Researcher: An aspartate on a target loop sits at the heart of this site, within reach of both antibody chains. The target is a bacterial CBS domain-containing protein.

Target: MQIREILTLKSDEIYSIAPTDRVESAVARMVELGVGSLVVLKAGEMVGLLTERDVVHGMVEHGCDLKDTEVSAIMVTDPVVANADDSVDYARDVMTKSHIGHLPILDGNKLLAIISFHDVARACLKEANFENSLLKRYIKHWPE

Starting antibody Fv: VH: QVQLLESGAVLARPGTSVKISCKASGFVSTNSMEHWVKQRPGQGLEWIGGNYAYYDYTMYDPKFQGRVTITADTSTSTVFMELSSLRSEDTAVYYCARSELASLRYWGQGTLVTVSS VL: DIQMTQSPSSLSASVGDRVTITCKASQDVSIGLSWYQQKPEKAPKSLIYYADELDDGVPSRFSGSGSGTDYTLTISSLQPEDFATYYCLQSYFNKYTFGGGTKVEIK

The predicted pose of the binder on its target:
């Protein structure tokens, strides 16, 4: 199963913020939109990723206030990415090993989507359940 | 302001390993990547690999894959590079750097590794 | 993999000259291009990030331009301290490639 197949099962909305925006505005946007991450765009190009986890870490490093803190001060500037043609197993492995909750998906040099670990886990579970069902049917028809 | 201090010069024999370090001081964001860059005498800059301690993620240029190990100790703000099976072409200055805004903004002073037969 | 072709490999110039150095990428690197200055036996110093943004403390005679595959570093009026080797770097999401360098020498 390729990551591209996950994208057909979810909304393809990409929510963004600017690197010069205030972190408090980014947090408000996350809450309003019901999302755990925002792509950081400069002139339409992805320059980073900001997640709820990044905000929590930023509070430790810059103080719980985060007042006057810009997104660029706490954003991840070189996020781990994957291609839409990469396997879901690859996404699972890299996200679990590197503790990544959100993974930008590229098609060439173009940002196509952001997937969450929940999206990946759901896809892996769905695939495993289907394969188990097929194996159970195959075993029942197997001669003694 | 970030300052990067690398470990001292090393003289090594072919076939052995070397491990060099890069310690950061000053404010160090946990969301930036640490990089290693090679420069042979009279040659250009060559990216070796990097470590993203925030993600516990390490990547390497294919030319160095299998011989280089980059690790980090976040408690001491130190990054390490270990190069194994040393060859004469590994004689170079090795720089550590930290990226910020997709640029290598902070650089160590360089560590000379000399491999002599 | 992305190839970076930097030209010229060397040039001779006088103080006050306008100097232009180019980098050509084998594919679109967006704004993930930066420029570095290196003097002999010194570590590189960051000059330009995001193709055209000056790093802190970099003199305004330095400028970057370009998009897509073609990028340019310009020194509007060369100063004695500008004789050095210059490198471009592309940093397209976890892929880092330096140009071959341009040595700027005194004429």
């Amino acid at each position: 199963m390729q990551i591209r197949e996950i994208l057909t099962l979810k909304s393809d909305e990409i929510y963004s913020i600017a690197p010069t925006d205030r972190v408090e505005s980014a947090v408000a946007r996350m809450v309003e939109l019901g999302v755990g991450s925002l792509v950081v765009l400069k002139a339409g190009e992805m320059v980073g990723l900001l997640t709820e986890r990044d905000v929590v870490h930023g509070m430790v490093e810059h103080g719980c206030d985060l007042k006057d803190t810009e997104v660029s001060a706490i954003m991840v500037t070189d996020p781990v990415v994957a291609n839409a043609d990469d396997s879901v197993d690859y996404a699972r492995d890299v996200m679990t090993k590197s503790h990544i909750g959100h993974l930008p998906i590229l098609d060439g040099n173009k940002l196509l989507a952001i997937i969450s670990f929940h999206d990946v886990a759901r896809a892996c579970l769905k695939e495993a359940n289907f394969e188990n069902s097929l194996l159970k049917r195959y075993i029942k028809h197997w001669p003694e | 302001q970030v300052q990067l201090l690398e470990s001292g010069a090393v003289l090594a024999r072919p076939g052995t390993s070397v491990k060099i370090s890069c310690k950061a001081s000053g404010f160090v964001s946990t969301n930036s990547m640490e990089h290693w860059v090679k420069q042979r005498p009279g040659q250009g800059l060559e990216w070796i690999g990097g470590n993203y301690a925030y993600y516990d993620y390490t990547m390497y240029d294919p030319k160095f894959q299998g011989r280089v190990t980059i690790t980090a100790d976040t408690s001491t703000s130190t990054v390490f590079m270990e190069l194994s099976s040393l060859r004469s072409e590994d004689t170079a200055v090795y720089y550590c750097a930290r990226s910020e805004l997709a640029s290598l903004r902070y650089w160590g002073q360089g560590t000379l590794v000399t491999v002599s037969s | 993999d992305i190839q970076m072709t930097q030209s010229p490999s060397s040039l001779s110039a006088s103080v006050g000259d306008r100097v232009t150095i180019t980098c050509k990428a084998s594919q679109d690197v967006s704004i993930g291009l930066s420029w570095y200055q290196q003097k002999p036996e010194k570590a590189p110093k960051s000059l330009i990030y995001y193709a055209d943004e000056l790093d802190d403390g970099v003199p305004s005679r330095f400028s970057g331009s370009g998009s897509g595959t073609d990028y340019t570093l310009t020194i509007s009026s060369l100063q004695p301290e500008d004789f050095a080797t210059y490198y471009c770097l592309q940093s397209y999401f976890n892929k880092y490639t330096f140009g071959g360098g341009t040595k700027v020498e005194i004429k």

Modeller: That is target D78, with numbering sequential along each chain. The structures, and every verdict on whether binding rises, falls or holds, are computed rather than measured. Each variant is compared with the template, the best design so far.

Researcher: Any binding benefit from heavy-chain Y55F with light-chain Y92L/F93S/N94S?

Modeller: None, it's a large predicted liability. No reliable pose emerges. In the template, light-chain F93 rests on target M46, P79, V81 and L106, a hydrophobic patch that serine may cover poorly, though any of the edits could be responsible.

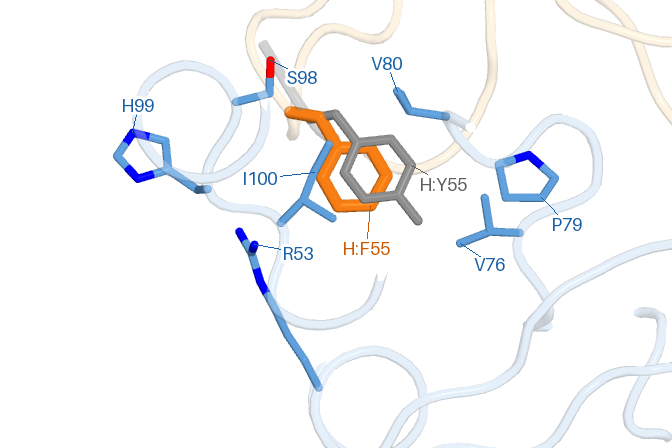
Heavy-chain Y55F overlaid on the template's pose near target V76, S98 and I100, with the old side chain gray, the new orange and target residues blue. Each close-up shows one of several predicted models, with close polar atoms joined by dashes; the text counts only contacts that most of the models share.

Researcher: Can you tell me whether heavy-chain S32N/Y54R/E100D/A102N damages the interface?

Modeller: No, it is predicted to benefit binding, and becomes the template. In CDR-H2, tyrosine 54 hydrogen-bonds to target D54, whereas arginine forms salt bridges with both D54 and E61, suiting that acidic helix face. Heavy-chain N102 adds a hydrogen bond to the target T77 backbone, while the other new residues make little or no contact.

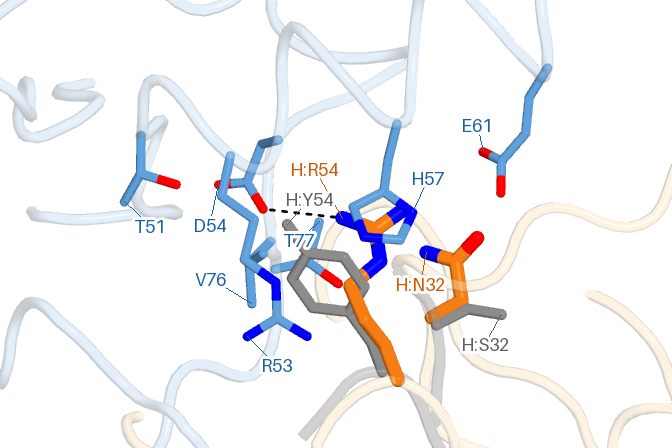
Heavy-chain S32N/Y54R with target D54, H57, E61 and T77.

Researcher: Suppose light-chain D28L/Y50F/N94Y is introduced. What happens to binding?

Modeller: It is expected to weaken sharply. Leucine 28 loses the aspartate's salt bridge to target K110, and tyrosine 94 trades a hydrogen bond to the target D78 backbone for contact with V81. Phenylalanine 50 preserves the old packing, so lost polar contacts may be the cost.

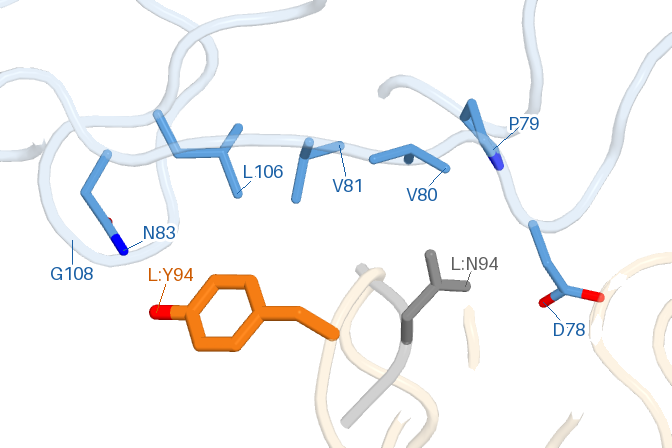
Light-chain N94Y with target D78 and V81.

Researcher: Is heavy-chain N31G with light-chain Q27R a gain or a loss?

Modeller: A large predicted loss, with no dependable pose. In the template, heavy-chain N31 hydrogen-bonds to the backbone of target A73 and M75, which glycine has no side chain to do. Light-chain Q27 bonds to target N109, so either edit could matter.

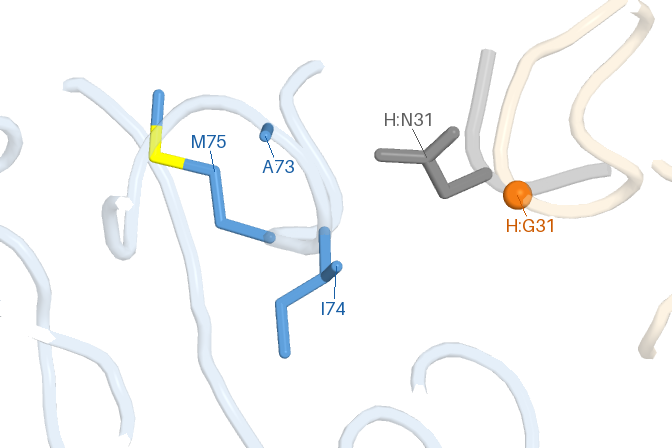
Heavy-chain N31G with target A73, I74 and M75.

Researcher: Is the variant with heavy-chain Y57W and light-chain F93K a stronger binder than the template?

Modeller: No, it is predicted to be far weaker, and its placement is uncertain. Lysine would bring a charge to the hydrophobic patch around target M46 and V81. Tryptophan might also crowd the spot where tyrosine meets target V80 and V94.

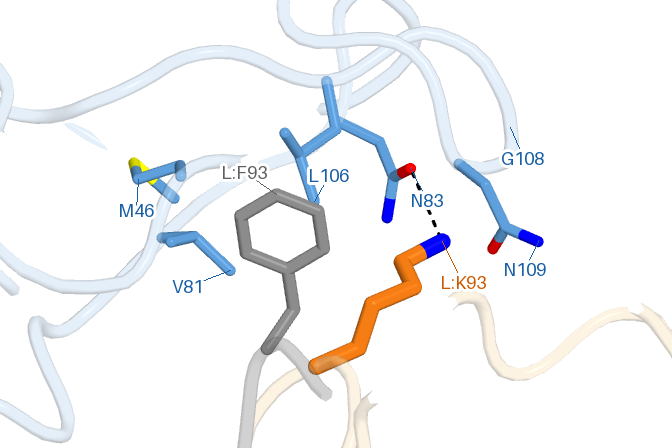
Light-chain F93K with target M46, V81 and L106.

Researcher: Predict the consequence of heavy-chain L101S with light-chain Y96R for target engagement.

Modeller: Essentially no change is predicted, so the template stays. Light-chain 96 exchanges a hydrogen bond to target D78 for a salt bridge, and heavy-chain 101 only grazes the target either way. Heavy-chain N102 loses its bond to target T77, possibly offsetting any gain.

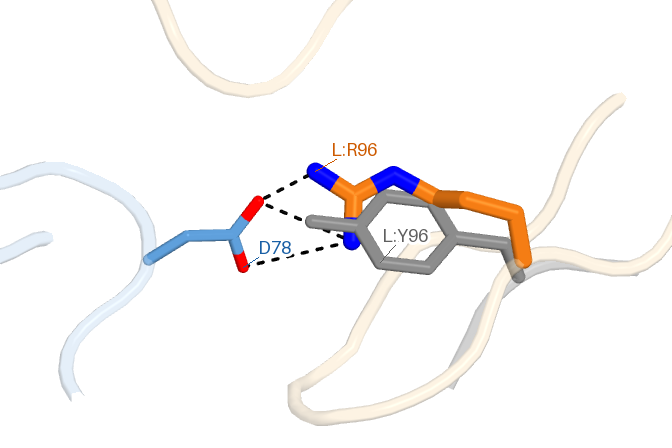
Light-chain Y96R with target D78.

Researcher: Does binding gain anything from heavy-chain R54Y/D56S?

Modeller: No, the pair is a predicted liability. Tyrosine packs more broadly and hydrogen-bonds to target D54, but gives up the salt bridges to D54 and E61. Since heavy-chain 56 hardly reaches the target with either side chain, the lost positive charge is the likelier cause.

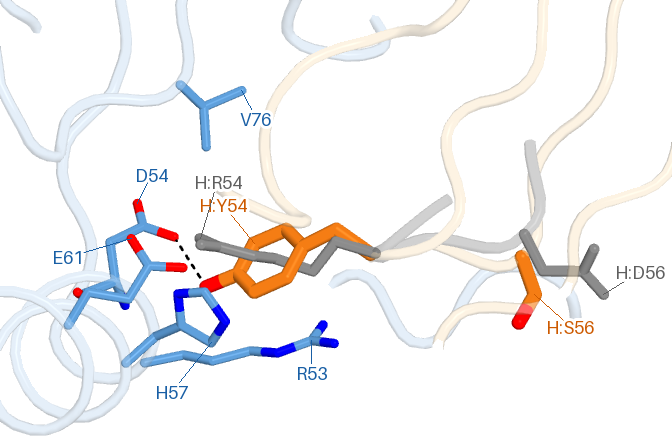
Heavy-chain R54Y/D56S with target D54, H57 and E61.

Researcher: Does heavy-chain N32R with light-chain Y92F damage the interface?

Modeller: No, binding is predicted to benefit, and this becomes the template. Asparagine 32 only brushes target T77, while the longer arginine lies against it and hydrogen-bonds to the backbone of S72 and M75. Phenylalanine 92 keeps contact with target N109 but drops a hydrogen bond to E45. The arginine's reach plausibly helps, though neither edit is isolated.

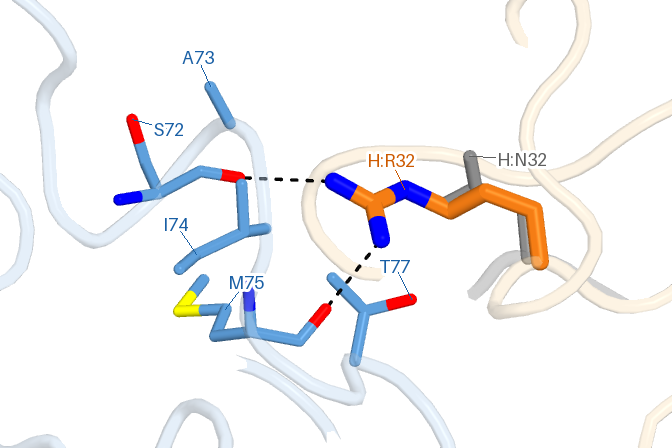
Heavy-chain N32R with target S72, M75 and T77.

Researcher: Suppose heavy-chain Y55F/Y57D/L101M/N102I goes in. What happens?

Modeller: Modelled binding weakens. Position 55 loses its contacts with target I100 and S98, and aspartate 57 largely lets go of target V80. Isoleucine 102 swaps the hydrogen bond to target T77 for packing on V47. Thinner coverage by CDR-H2 may contribute.

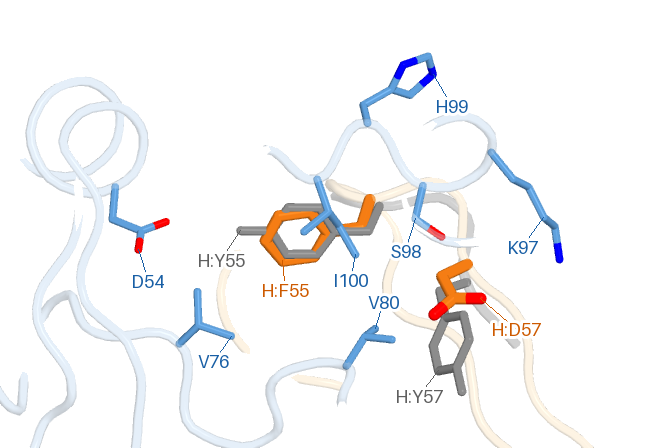
Heavy-chain Y55F/Y57D with target V76, V80, S98 and I100.

Researcher: Would heavy-chain N102P with light-chain F92Y be a gain or a loss?

Modeller: A predicted loss. Tyrosine 92 adds a hydrogen bond to the target N109 backbone, but proline cannot donate one to T77, and heavy-chain S99 loses its bond to target D78. Proline may be disturbing CDR-H3.

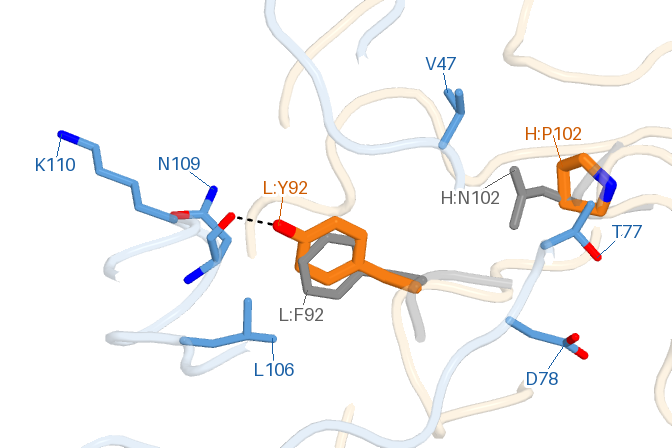
Light-chain F92Y and heavy-chain N102P with target T77, D78 and N109.

Researcher: Does the light-chain Y50R/F93I/N94I variant bind more strongly than the template?

Modeller: No, far more weakly by prediction, and it finds no convincing pose. Tyrosine 50 lies against target K42 and V47, where arginine might meet charge repulsion. Isoleucine also removes the aromatic ring that covers target M46 and V81.

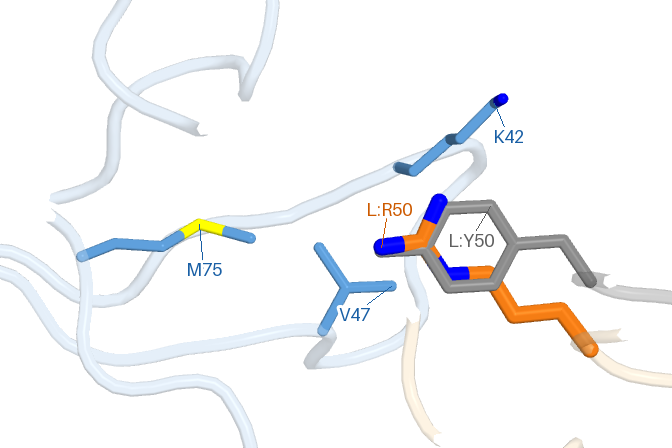
Light-chain Y50R with target K42 and V47.

Researcher: What do you predict for engagement with heavy-chain Y52R/Y57N and light-chain N94R?

Modeller: Stronger engagement is predicted, making this the template. Light-chain 94, only loosely in contact as asparagine, now packs against target V81 and forms a salt bridge with D86. Heavy-chain 52 goes from packing on target V76 and D78 to bonding with the D78 backbone and lying along P79 and V80. Asparagine 57 retains the target V80 contact. Both arginines seem to combine nonpolar packing with a polar anchor.

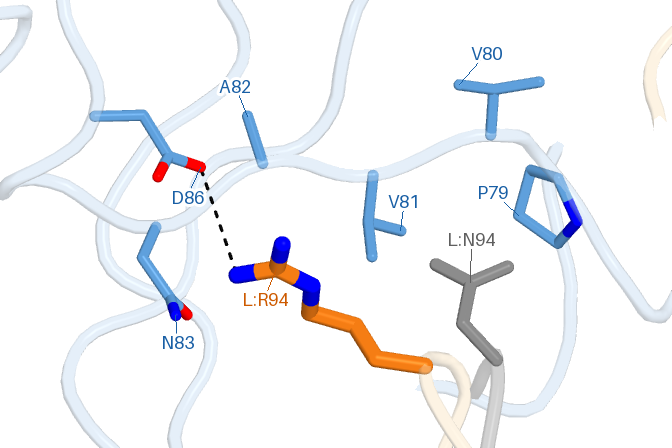
Light-chain N94R with target V81 and D86.

Researcher: Any benefit from heavy-chain R32E with light-chain F92A?

Modeller: None, predicted binding falls, and the pose shifts. Glutamate bonds to target T77 but cannot replace arginine as a donor to the S72 and M75 backbone. Alanine gives up the ring's contacts with target L106 and N109.

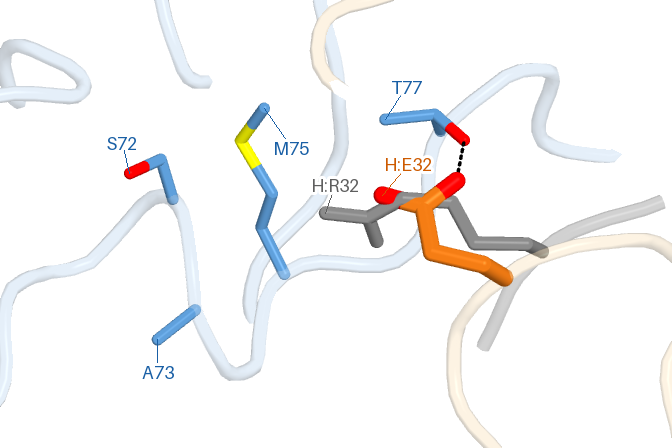
Heavy-chain R32E with target S72, M75 and T77.

Researcher: Can you say whether heavy-chain F27I/S29D/D56R with light-chain Y50F harms the interface?

Modeller: Yes, binding is expected to suffer badly. Isoleucine 27 loses target H62, and aspartate 29 forfeits serine's hydrogen bond to E61, perhaps through repulsion. Arginine 56 gains a bond to target H99. Light-chain 50 keeps its packing, so the contacts don't show what its hydroxyl contributes.

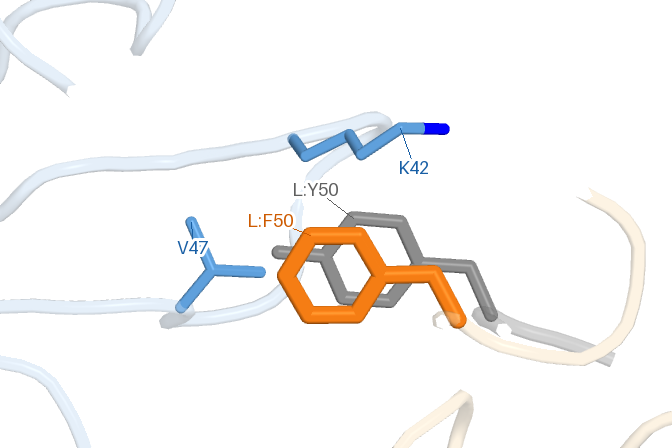
Light-chain Y50F with target K42 and V47.

Researcher: Suppose we introduce heavy-chain N31S/R54Y and light-chain D28V/I31L. How does binding respond?

Modeller: It drops steeply in the prediction. The shorter serine loses the backbone bonds to target A73 and M75, and tyrosine abandons the salt bridges to target D54 and E61. Both light-chain positions keep their contacts, which points toward the heavy-chain edits.

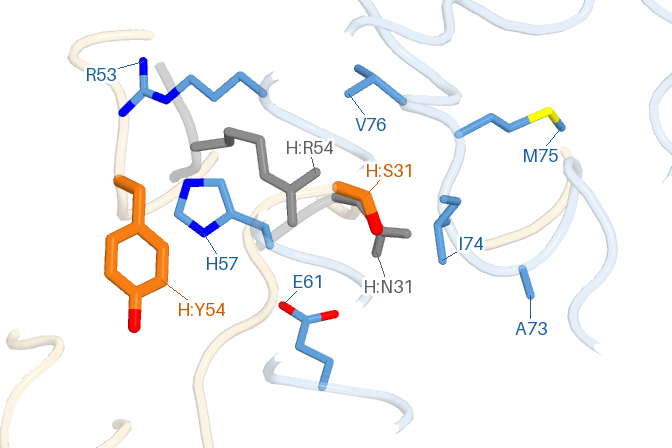
Heavy-chain N31S/R54Y with target H57, E61, A73 and M75.

Researcher: Is heavy-chain F27N/S29P/N31P/R54T a gain or a loss?

Modeller: A large computed loss, without a trustworthy pose. The edits remove side chains that hold target D54, E61, H62, A73 and M75, and the prolines may also reshape CDR-H1.

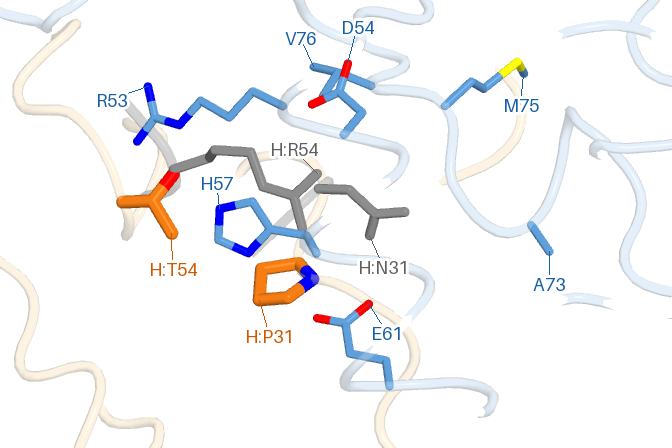
Heavy-chain N31P/R54T overlaid on the template's pose near target D54, E61, A73 and M75.

Researcher: Is heavy-chain F27I/R54T/Y55F with light-chain D28N stronger than the template?

Modeller: No, it is predicted to be much weaker. Isoleucine 27 and threonine 54 both lose steady contact, releasing the target helix around E61. Phenylalanine 55 keeps target V76 and I100 but loses V80, while light-chain 28 retains its backbone bond to target N109.

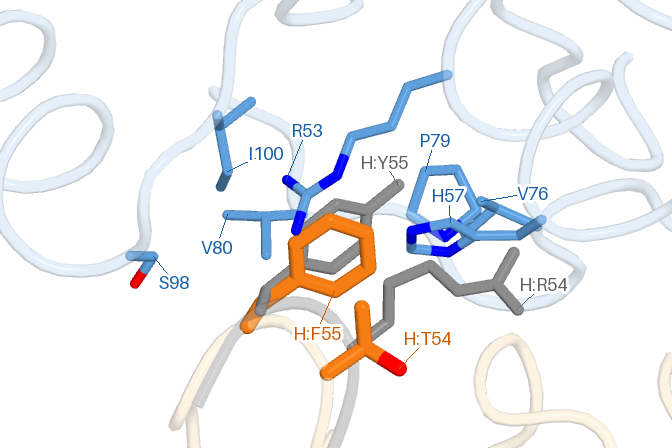
Heavy-chain R54T/Y55F with target R53, H57, V76 and I100.

Researcher: Which design comes out best overall?

Modeller: The one carrying heavy-chain S32R/Y52R/Y54R/Y57N/E100D/A102N and light-chain Y92F/N94R. Its predicted binding is far better than the starting design's, and its interface is modelled with confidence.

Final design: VH: QVQLLESGAVLARPGTSVKISCKASGFVSTNRMEHWVKQRPGQGLEWIGGNRARYDNTMYDPKFQGRVTITADTSTSTVFMELSSLRSEDTAVYYCARSDLNSLRYWGQGTLVTVSS VL: DIQMTQSPSSLSASVGDRVTITCKASQDVSIGLSWYQQKPEKAPKSLIYYADELDDGVPSRFSGSGSGTDYTLTISSLQPEDFATYYCLQSFFRKYTFGGGTKVEIK

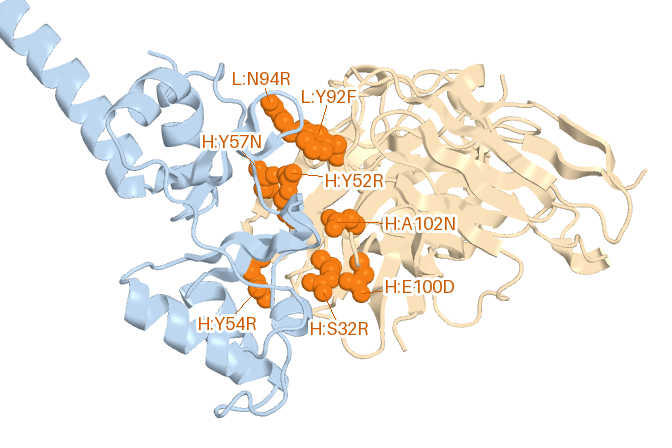
The final complex, with the target pale blue, the binder pale orange and side chains that differ from the start as orange spheres.

Researcher: What does this target want from a binder?

Modeller: The predictions favor arginine at heavy-chain 54 for target D54 and E61, and at light-chain 94 for target D86. They favor hydrogen-bond donors along the target backbone from S72 to D78, supplied by heavy-chain N31, R32, R52 and N102. Heavy-chain S99 and light-chain Y96 bond to target D78, where arginine at light-chain 96 shows no clear advantage.

Aromatic rings supply much of the packing: light-chain F93 on target M46 and V81, light-chain F92 on L106, light-chain Y50 on K42 and V47, heavy-chain Y55 on V76 and I100, and heavy-chain F27 on E61 and H62.

The predictions argue against shrinking those rings, putting charge at light-chain 93, placing acid near target E61, adding proline to the contact loops, or replacing heavy-chain N31 or R54. Every variant combines edits, so these preferences remain inferences.